Interface edits in an antibody Fv modelled against Ycf3

A helical asparagine, touched by both antibody chains, lay at the centre of the site on the target, an archaeal protein annotated as photosystem I assembly protein Ycf3. Leucines and isoleucines lay nearby, bordered by charged residues. All structures and binding outcomes described here were computed, not measured.

Target sequence: MNNKEKVLLHKGMDKVKRMEFLDALEIFERVLTMNPQIPDAWNNKGVALFRLGRPEEALECYARAQEIEPENLDALRNRAFVLRSLGRMEEALETYDTVLQKGGDAIDLESTAFVLTALGRLEEAINCLLLARDKAPLDRFETEIEQLKGMIEQKRSEADSVPGESSADEENSEGKE

Starting Fv: VH: QVQLVQSGAEVKKPGSSVKVSCKASGGSFKNSSISWVRQAPGQGLEWMGWIIAYLDLTNYAQKFQGRVIITADESSNTAYMELNSLKSEDTAVYYCAKSNYHNYYPPKGSGYEYKIIWGQGTMVTVSS VL: DIVLTQTPLSLPVSLGDQASISCRSSQSIVQSRGFNSLHWYLQKPGQSPKLLIYKISNRASGVPDRFSGSGSGTDFTLKISRVEAEDLGVYFCSQTDSSFILTFGAGTKLELK

Here is the predicted structure of the unmutated complex.
């Protein structure tokens, strides 16, 4: 990457930081016309496109960034987030699984738990949050774990209900003290 | 390194209850689920239920729902399975098995291996 | 409920033979990732089960490379390239699903002719 390409790339990235996405997109298109092998330009073009309401084009940009730099997780994380926003949860899960196999962090595990929760796979979601807490003991993970435990317990209580009976009461955990 | 040590064999009468213990030595139940599995003489393996001790969260096989109670005491690293209203068909070896939830999402380059550790089994004989 | 069907139920062999044991699931097991996968155990007389193969094809620590697992969908196979005396016993396939529920096949007894 030559100095002219570096200067334009940083100018486009500054536009993204300022939330000037149309200007950023134009700059990244110029950078990629000069050199189509710049993964940061593809990734940031995708970010601008997503913020401009063009998510399918953003996904294509992230695919190009990942082809050029397979070990950079940012394009995969961005792809997964766009897929989540489109409700394509199985594809988002596959994308996060790839991130985790390549050495994802606690935030990636938390994101995976969100997707699993949306898919109704609650026990796996708790598992991901327990792993996230082990990697980085953030207080919010304990809150998220407790919320998921409550969801599992409520789902079991509803499954045990006799047909035709109505219960408005909050179900206790089976547990115990 | 981690071992699961179960309580000794028991002889019970029909209609009574049994409570089998499973103690982890050299480790803890943190980050683990504990399953209970039984095997009648000459028969296969039958899952009864599991507990995630840290969360006090249980799940029971439908066949045993209402007769089995699985508990854990984190302070002693001991899990328990209580089976009520015993019948002769409940004569079996009862196993506990510990599974770590790192088994699903191992860190890249960690050398992590899927692990499940079984207790030695507890023979429960139900006879008049 | 998932049913795992093992064939054969009894497999007589001579030492040094190749052995092949099949496990068929009543429902498709999609991928080895996560908890929803297929595993193989060996149980010797008077012992608890011992994990041999996890997630379809991965050998557990200390398991010799004469053991291999394969399969996809509903059909899975355990192979032993050259049977040794220590390999005799009952082999179980097992599934752990996404709710951590365990299902077991009925077992295949590997025994001397």
């Amino acid at each position: 990457m030559n100095n002219k390409e570096k200067v334009l790339l940083h100018k486009g990235m500054d536009k993204v930081k300022r939330m000037e996405f149309l200007d950023a997109l134009e700059i990244f298109e110029r950078v990629l016309t000069m050199n189509p092998q710049i993964p940061d330009a593809w990734n940031n073009k995708g970010v601008a496109l997503f913020r401009l309401g063009r998510p399918e084009e953003a996904l294509e940009c992230y695919a190009r960034a990942q082809e050029i730099e397979p070990e950079n997780l940012d394009a995969l994380r961005n792809r997964a987030f766009v897929l989540r926003s489109l409700g394509r949860m199985e594809e988002a899960l596959e994308t996060y699984d790839t991130v985790l196999q390549k050495g994802g962090d606690a935030i990636d595990l938390e994101s995976t738990a969100f997707v699993l929760t949306a898919l109704g796979r609650l026990e796996e979601a708790i598992n991901c949050l327990l792993l996230a807490r082990d990697k980085a003991p953030l207080d919010r993970f304990e809150t998220e774990i407790e919320q998921l435990k409550g969801m599992i317990e409520q789902k079991r209580s509803e499954a045990d209900s006799v047909p035709g009976e109505s219960s408005a009461d909050e179900e206790n955990s089976e547990g115990k003290e | 390194q981690v071992q699961l040590v179960q309580s000794g064999a028991e002889v019970k009468k029909p209609g009574s209850s049994v409570k089998v213990s499973c103690k982890a030595s050299g480790g803890s139940f943190k980050n683990s689920s504990i399953s209970w599995v039984r095997q009648a003489p000459g028969q296969g393996l039958e899952w009864m239920g599991w507990i995630i001790a840290y969360l006090d969260l249980t799940n029971y096989a439908q066949k045993f729902q209402g007769r089995v109670i699985i508990t854990a005491d984190e302070s002693s690293n001991t899990a328990y399975m209580e089976l009520n209203s015993l019948k002769s068909e409940d004569t079996a070896v009862y196993y506990c098995a510990k599974s770590n939830y790192h088994n699903y999402y191992p860190p890249k380059g960690s050398g992590y291996e899927y692990k499940i550790i079984w207790g030695q089994g507890t023979m429960v004989t139900v006879s008049s | 409920d998932i049913v795992l069907t093992q064939t054969p139920l009894s497999l007589p062999v001579s030492l040094g033979d190749q052995a092949s044991i099949s496990c068929r699931s009543s429902q498709s097991i999609v991928q080895s990732r996560g908890f929803n996968s297929l595993h193989w155990y060996l149980q010797k007389p008077g012992q608890s089960p011992k994990l041999l193969i996890y997630k379809i094809s991965n050998r557990a620590s200390g398991v010799p490379d004469r053991f291999s697992g394969s399969g996809s969908g509903t059909d899975f196979t355990l192979k032993i390239s050259r049977v040794e005396a220590e390999d005799l016993g009952v082999y179980f396939c097992s599934q752990t699903d996404s709710s951590f529920i365990l299902t077991f096949g009925a077992g295949t007894k590997l025994e001397l002719k």

Heavy- and light-chain residues carry the prefixes H: and L:, and target residues have none. Numbering is sequential along each chain. Each design was made from, and compared with, the current lead, initially the starting Fv.

Y to E at position H:105, in CDR-H3, made the modelled interaction far weaker. The tyrosine had rested against L100, C128 and L131, and the edited Fv could not be placed reliably. A carboxylate probably suited this nonpolar patch poorly, being costly to remove from water.

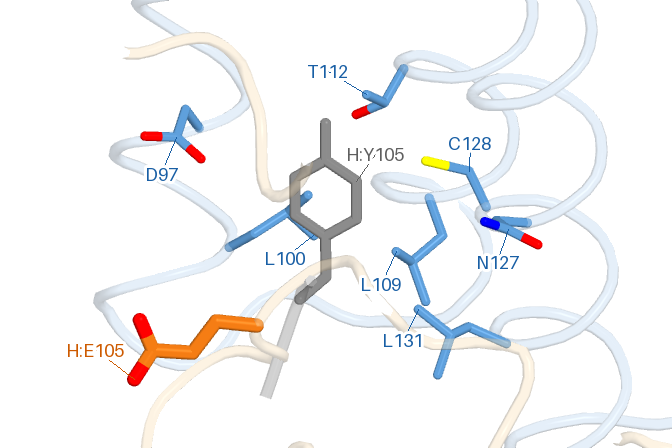
Y to E at H:105, with the old side chain gray, the new one orange, and target residues including L100, C128 and L131 blue. Here and below, any dashes link polar atoms that lie close in one sampled model; only those that persist from model to model count as bonds in the text.

R to Y at position L:33 (CDR-L1) with F to L at position L:100 (CDR-L3) was predicted to destabilize the complex greatly. The arginine had touched D97 near the like-charged R121, while the phenylalanine had lain against E123 and N127. No dependable binding geometry emerged, and this design alone could not separate the edits.

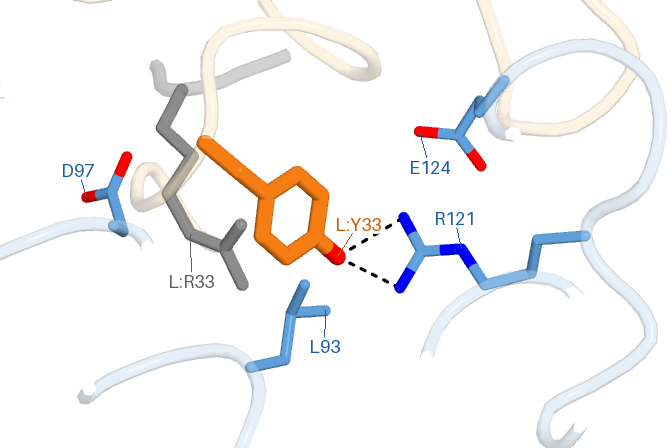
R to Y at L:33, with target residues L93, D97, R121 and E124.

With L to K at position H:57 (CDR-H2) and F to L at position L:35 (CDR-L1), the Fv was far less likely to bind, by the model. H:L57 had met I152, and L:F35 had met N127. The new arrangement was uncertain, but a charge beside I152 or the loss of the ring could have been responsible.

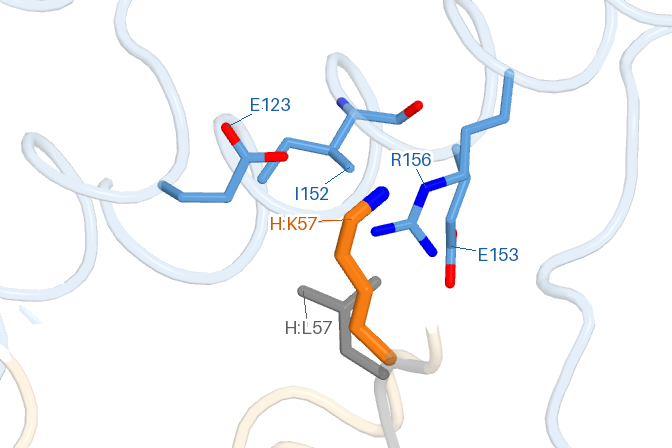
L to K at H:57, overlaid on the earlier pose, near target residues I152, E153 and R156.

Y to L at position H:101 (CDR-H3) with R to Y at position L:33 strengthened the modelled interaction, and this design became the current lead. H:L101 kept the backbone hydrogen bond to N127, while its packing moved from L130 and L131 to N127 and L130. L:Y33 still touched D97, reached Q101 and removed a positive charge near R121. Better fit, reduced repulsion or both may have helped.

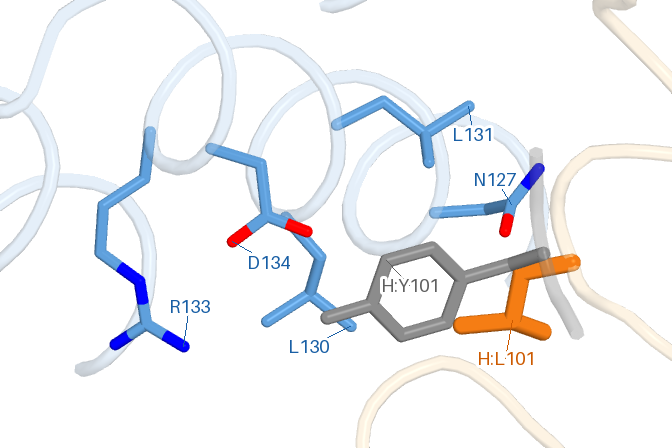
Y to L at H:101, beside target residues N127, L130 and L131.

F to N at position L:100 was predicted to destabilize the complex severely. The ring had covered E123, E124 and N127, and without it the Fv found no reliable placement. This position apparently needed a broad side chain despite its polar partners, which also cast suspicion on the leucine tried there earlier.

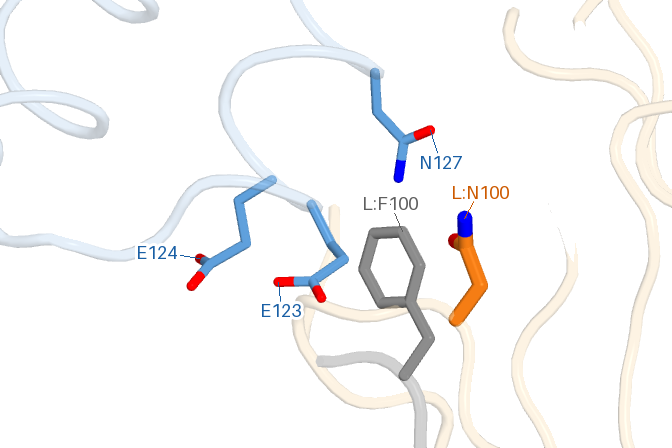
F to N at L:100, facing target residues E123, E124 and N127.

Pairing Y to W at position H:54 (CDR-H2) with H to M at position H:102 (CDR-H3) left the modelled interaction much weaker. The tyrosine had contacted L130 and hydrogen-bonded to R133, and the histidine had leaned on L131. The new structure was too uncertain to show whether the bulkier indole or the flexible methionine was at fault.

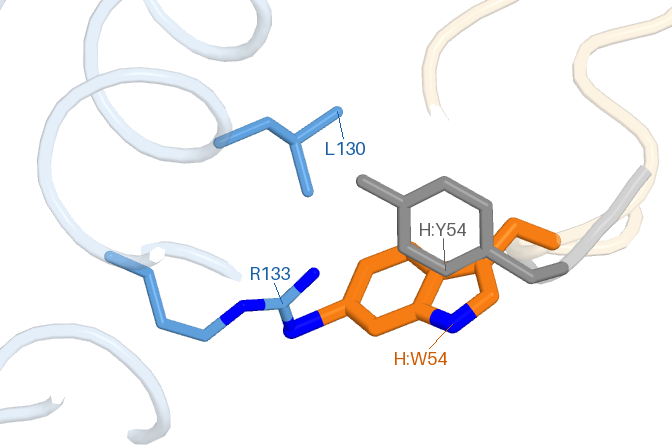
Y to W at H:54, with target residues L130 and R133.

S to H at position L:98, in CDR-L3, left predicted binding about the same and was not kept. Serine had touched E124, whereas histidine contacted and hydrogen-bonded to both R121 and E124. The new bonds may only have repaid the cost of displacing water.

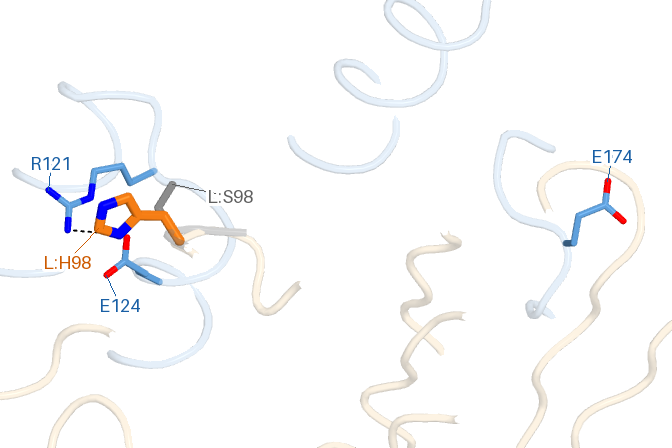
S to H at L:98, near target residues R121 and E124.

After Y to K at position H:54 and Y to F at position H:104 (CDR-H3), the Fv was about as likely to bind, by the model, and the current lead stood. Lysine gave up the tyrosine's contacts and brought a like charge near R133, while either ring at H:104 only grazed N127. The contacts did not explain this tolerance.

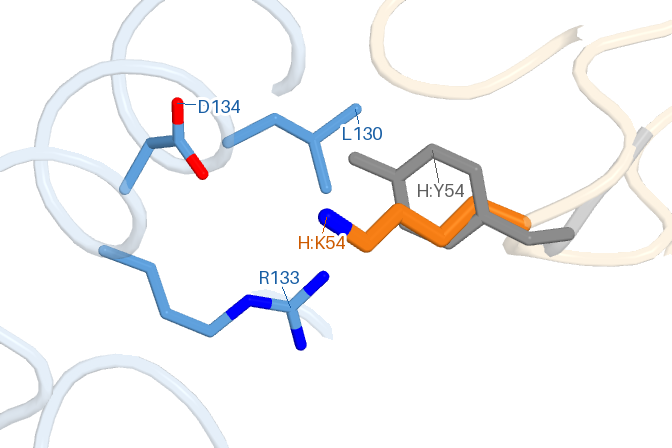
Y to K at H:54, with target residues L130, R133 and D134.

D to S at position H:56 (CDR-H2) with L to E at position H:101 sharply weakened the modelled interaction. H:D56 had only brushed K149, whereas H:L101 had sat against N127 and L130. No trustworthy structure resulted. A charge beside L130 seemed the likelier cause, although neither edit was tested alone.

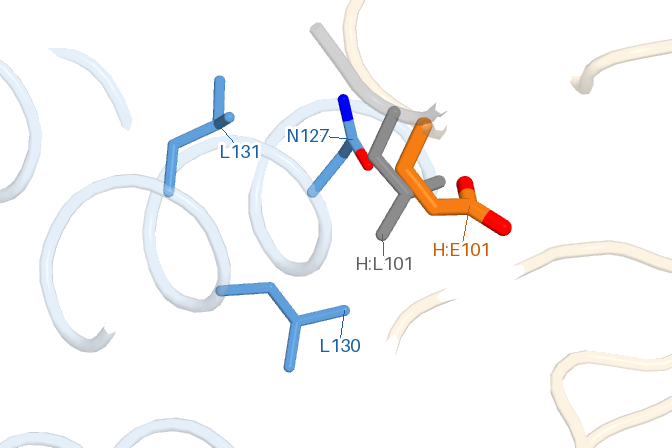
L to E at H:101, beside target residues N127, L130 and L131.

Y to D at position H:54 with L to I at position H:55, both in CDR-H2, was predicted to stabilize the complex, and both edits were carried forward. Aspartate replaced the tyrosine's packing and hydrogen bond with a salt bridge to R133. Isoleucine preserved the leucine's contacts with I126, L130 and I145 and its backbone hydrogen bond to K149. Nearby, H:I52 gained contact with L130, and H:L57 with I126. Charge pairing and a closer nonpolar fit were both plausible contributors.

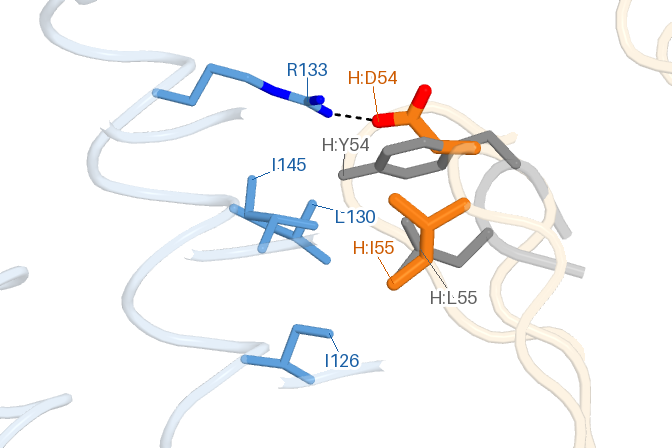
Y to D at H:54 and L to I at H:55, among target residues I126, L130, R133 and I145.

W to F at position H:50 (CDR-H2) with I to V at position H:55 made binding less likely, by the model. Phenylalanine lost the tryptophan's contact with E123, and valine no longer reached I126, though it kept its other partners. The new H:I52 and H:L57 contacts disappeared, as did one between L:S99 and E123. Together, the smaller side chains probably underfilled the interface.

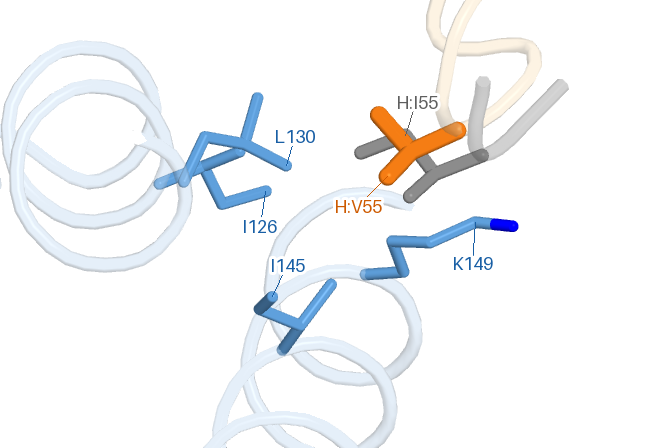
I to V at H:55, with target residues I126, L130, I145 and K149.

Reverting Y to R at position L:33, alongside F to Y at position L:35, left the modelled interaction essentially unchanged, and neither edit was retained. Arginine exchanged D97 for L93 and again approached R121. Either ring at L:35 touched E124, and H:Y105 gained contact with L109. This hinted that the earlier gain owed more to H:L101 than to L:Y33.

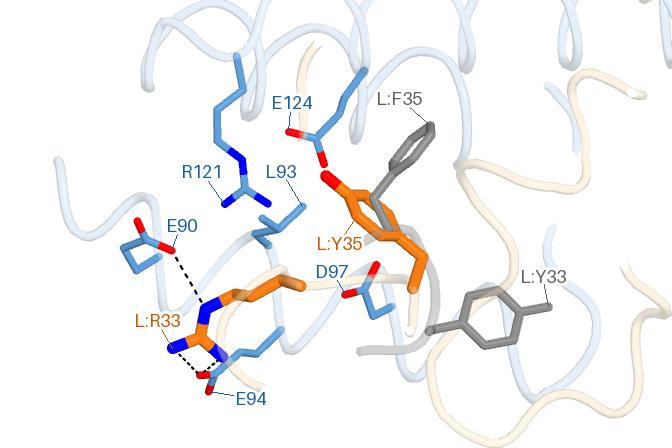
Y to R at L:33 and F to Y at L:35, with the old binder overlaid on the new pose, near target residues L93, D97, R121 and E124.

N to L at position H:31, in CDR-H1, made the modelled interaction stronger, and the design became the current lead. Asparagine had hydrogen-bonded to D134, whereas leucine lay against L130, L131 and D134. Covering the two target leucines apparently outweighed losing both that bond and the contact between H:I52 and L130.

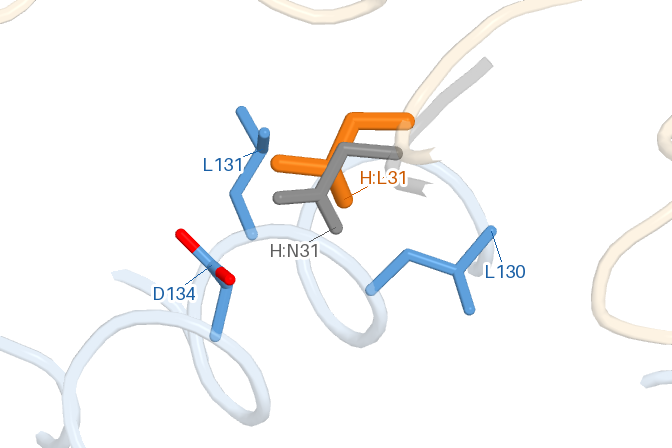
N to L at H:31, facing target residues L130, L131 and D134.

D to T at position H:54 with K to D at position H:108 (CDR-H3) was predicted to destabilize the complex. In the current lead, H:D54 only skimmed R133, and threonine was similarly peripheral. H:K108 had lightly touched Q101, K102 and G103, while aspartate made no lasting contact. The Fv shifted, gaining contacts with K149, L131 and L116 but parting H:L57 from I126 and H:Y105 from C128. That movement may have mattered more than the local changes.

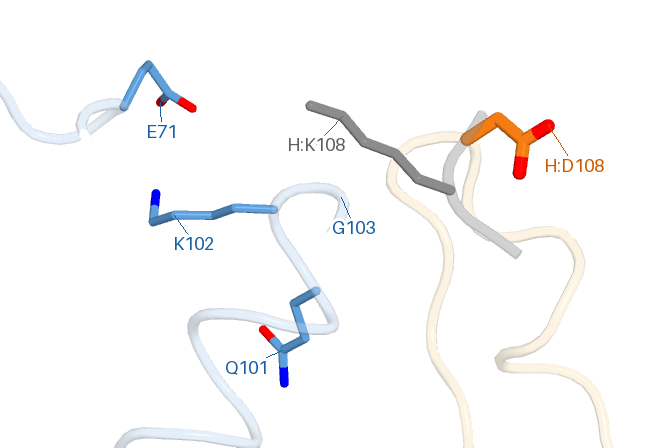
K to D at H:108, with target residues E71, Q101, K102 and G103.

I to F at position H:55 with H to N at position H:102 made the Fv far less likely to bind, by the model. Phenylalanine retained I126, I145 and the backbone bond but lay against K149 in place of L130. Asparagine scarcely reached L131, the histidine's partner, while H:L57 lost I126 and L:S99 lost E123. Poorer coverage of the leucine pair was a plausible cause.

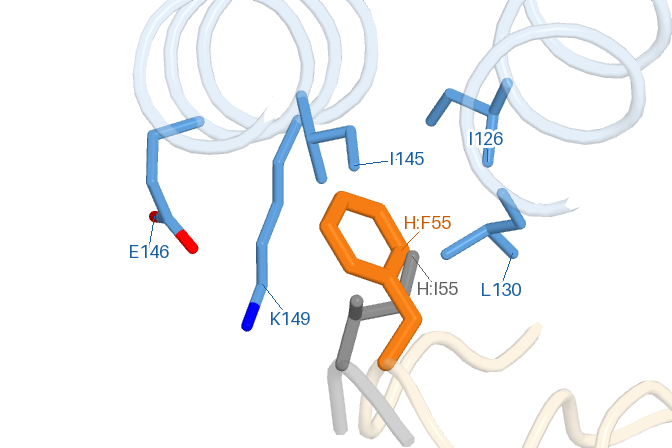
I to F at H:55, among target residues I126, L130, I145 and K149.

The best design overall carried N to L at H:31, Y to D at H:54, L to I at H:55, Y to L at H:101 and R to Y at L:33. Its modelled interaction was far stronger than that of the starting Fv, and its interface was predicted with confidence.

Final Fv: VH: QVQLVQSGAEVKKPGSSVKVSCKASGGSFKLSSISWVRQAPGQGLEWMGWIIADIDLTNYAQKFQGRVIITADESSNTAYMELNSLKSEDTAVYYCAKSNLHNYYPPKGSGYEYKIIWGQGTMVTVSS VL: DIVLTQTPLSLPVSLGDQASISCRSSQSIVQSYGFNSLHWYLQKPGQSPKLLIYKISNRASGVPDRFSGSGSGTDFTLKISRVEAEDLGVYFCSQTDSSFILTFGAGTKLELK

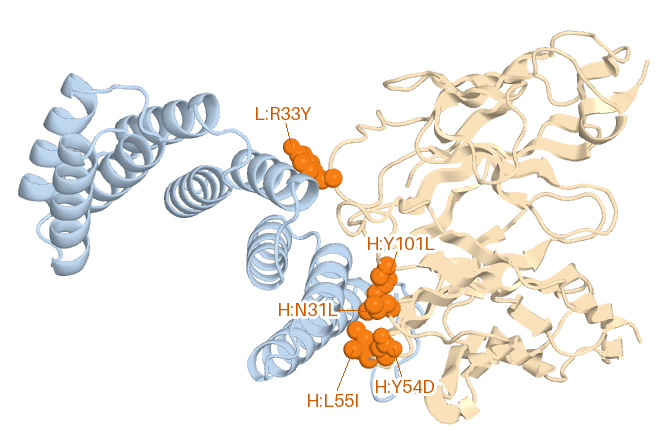
The final complex, with the target pale blue, the binder pale orange and side chains that differ from the start as orange spheres.

The predictions favored nonpolar coverage of I126, L130 and L131, supplied by leucines at H:31, H:57 and H:101 and isoleucine at H:55, with H:H102 alongside. Single edits supported leucine at H:31 and keeping the rings at H:105, against L100 and C128, and L:100, against E123 and N127. Backbone hydrogen bonds from H:101, H:55 and H:58 engaged N127, K149 and R156, respectively, while H:K30 paired with D134 and H:W50 met E123. Aspartate was compatible with H:54, though its salt bridge did not persist, and L:33 and L:98 tolerated alternatives. The predictions disfavored charge on the nonpolar patches and a small polar residue at L:100. Less certainly, because the edits came in pairs, they also disfavored shrinking or enlarging H:I55 and replacing H:W50 or H:H102.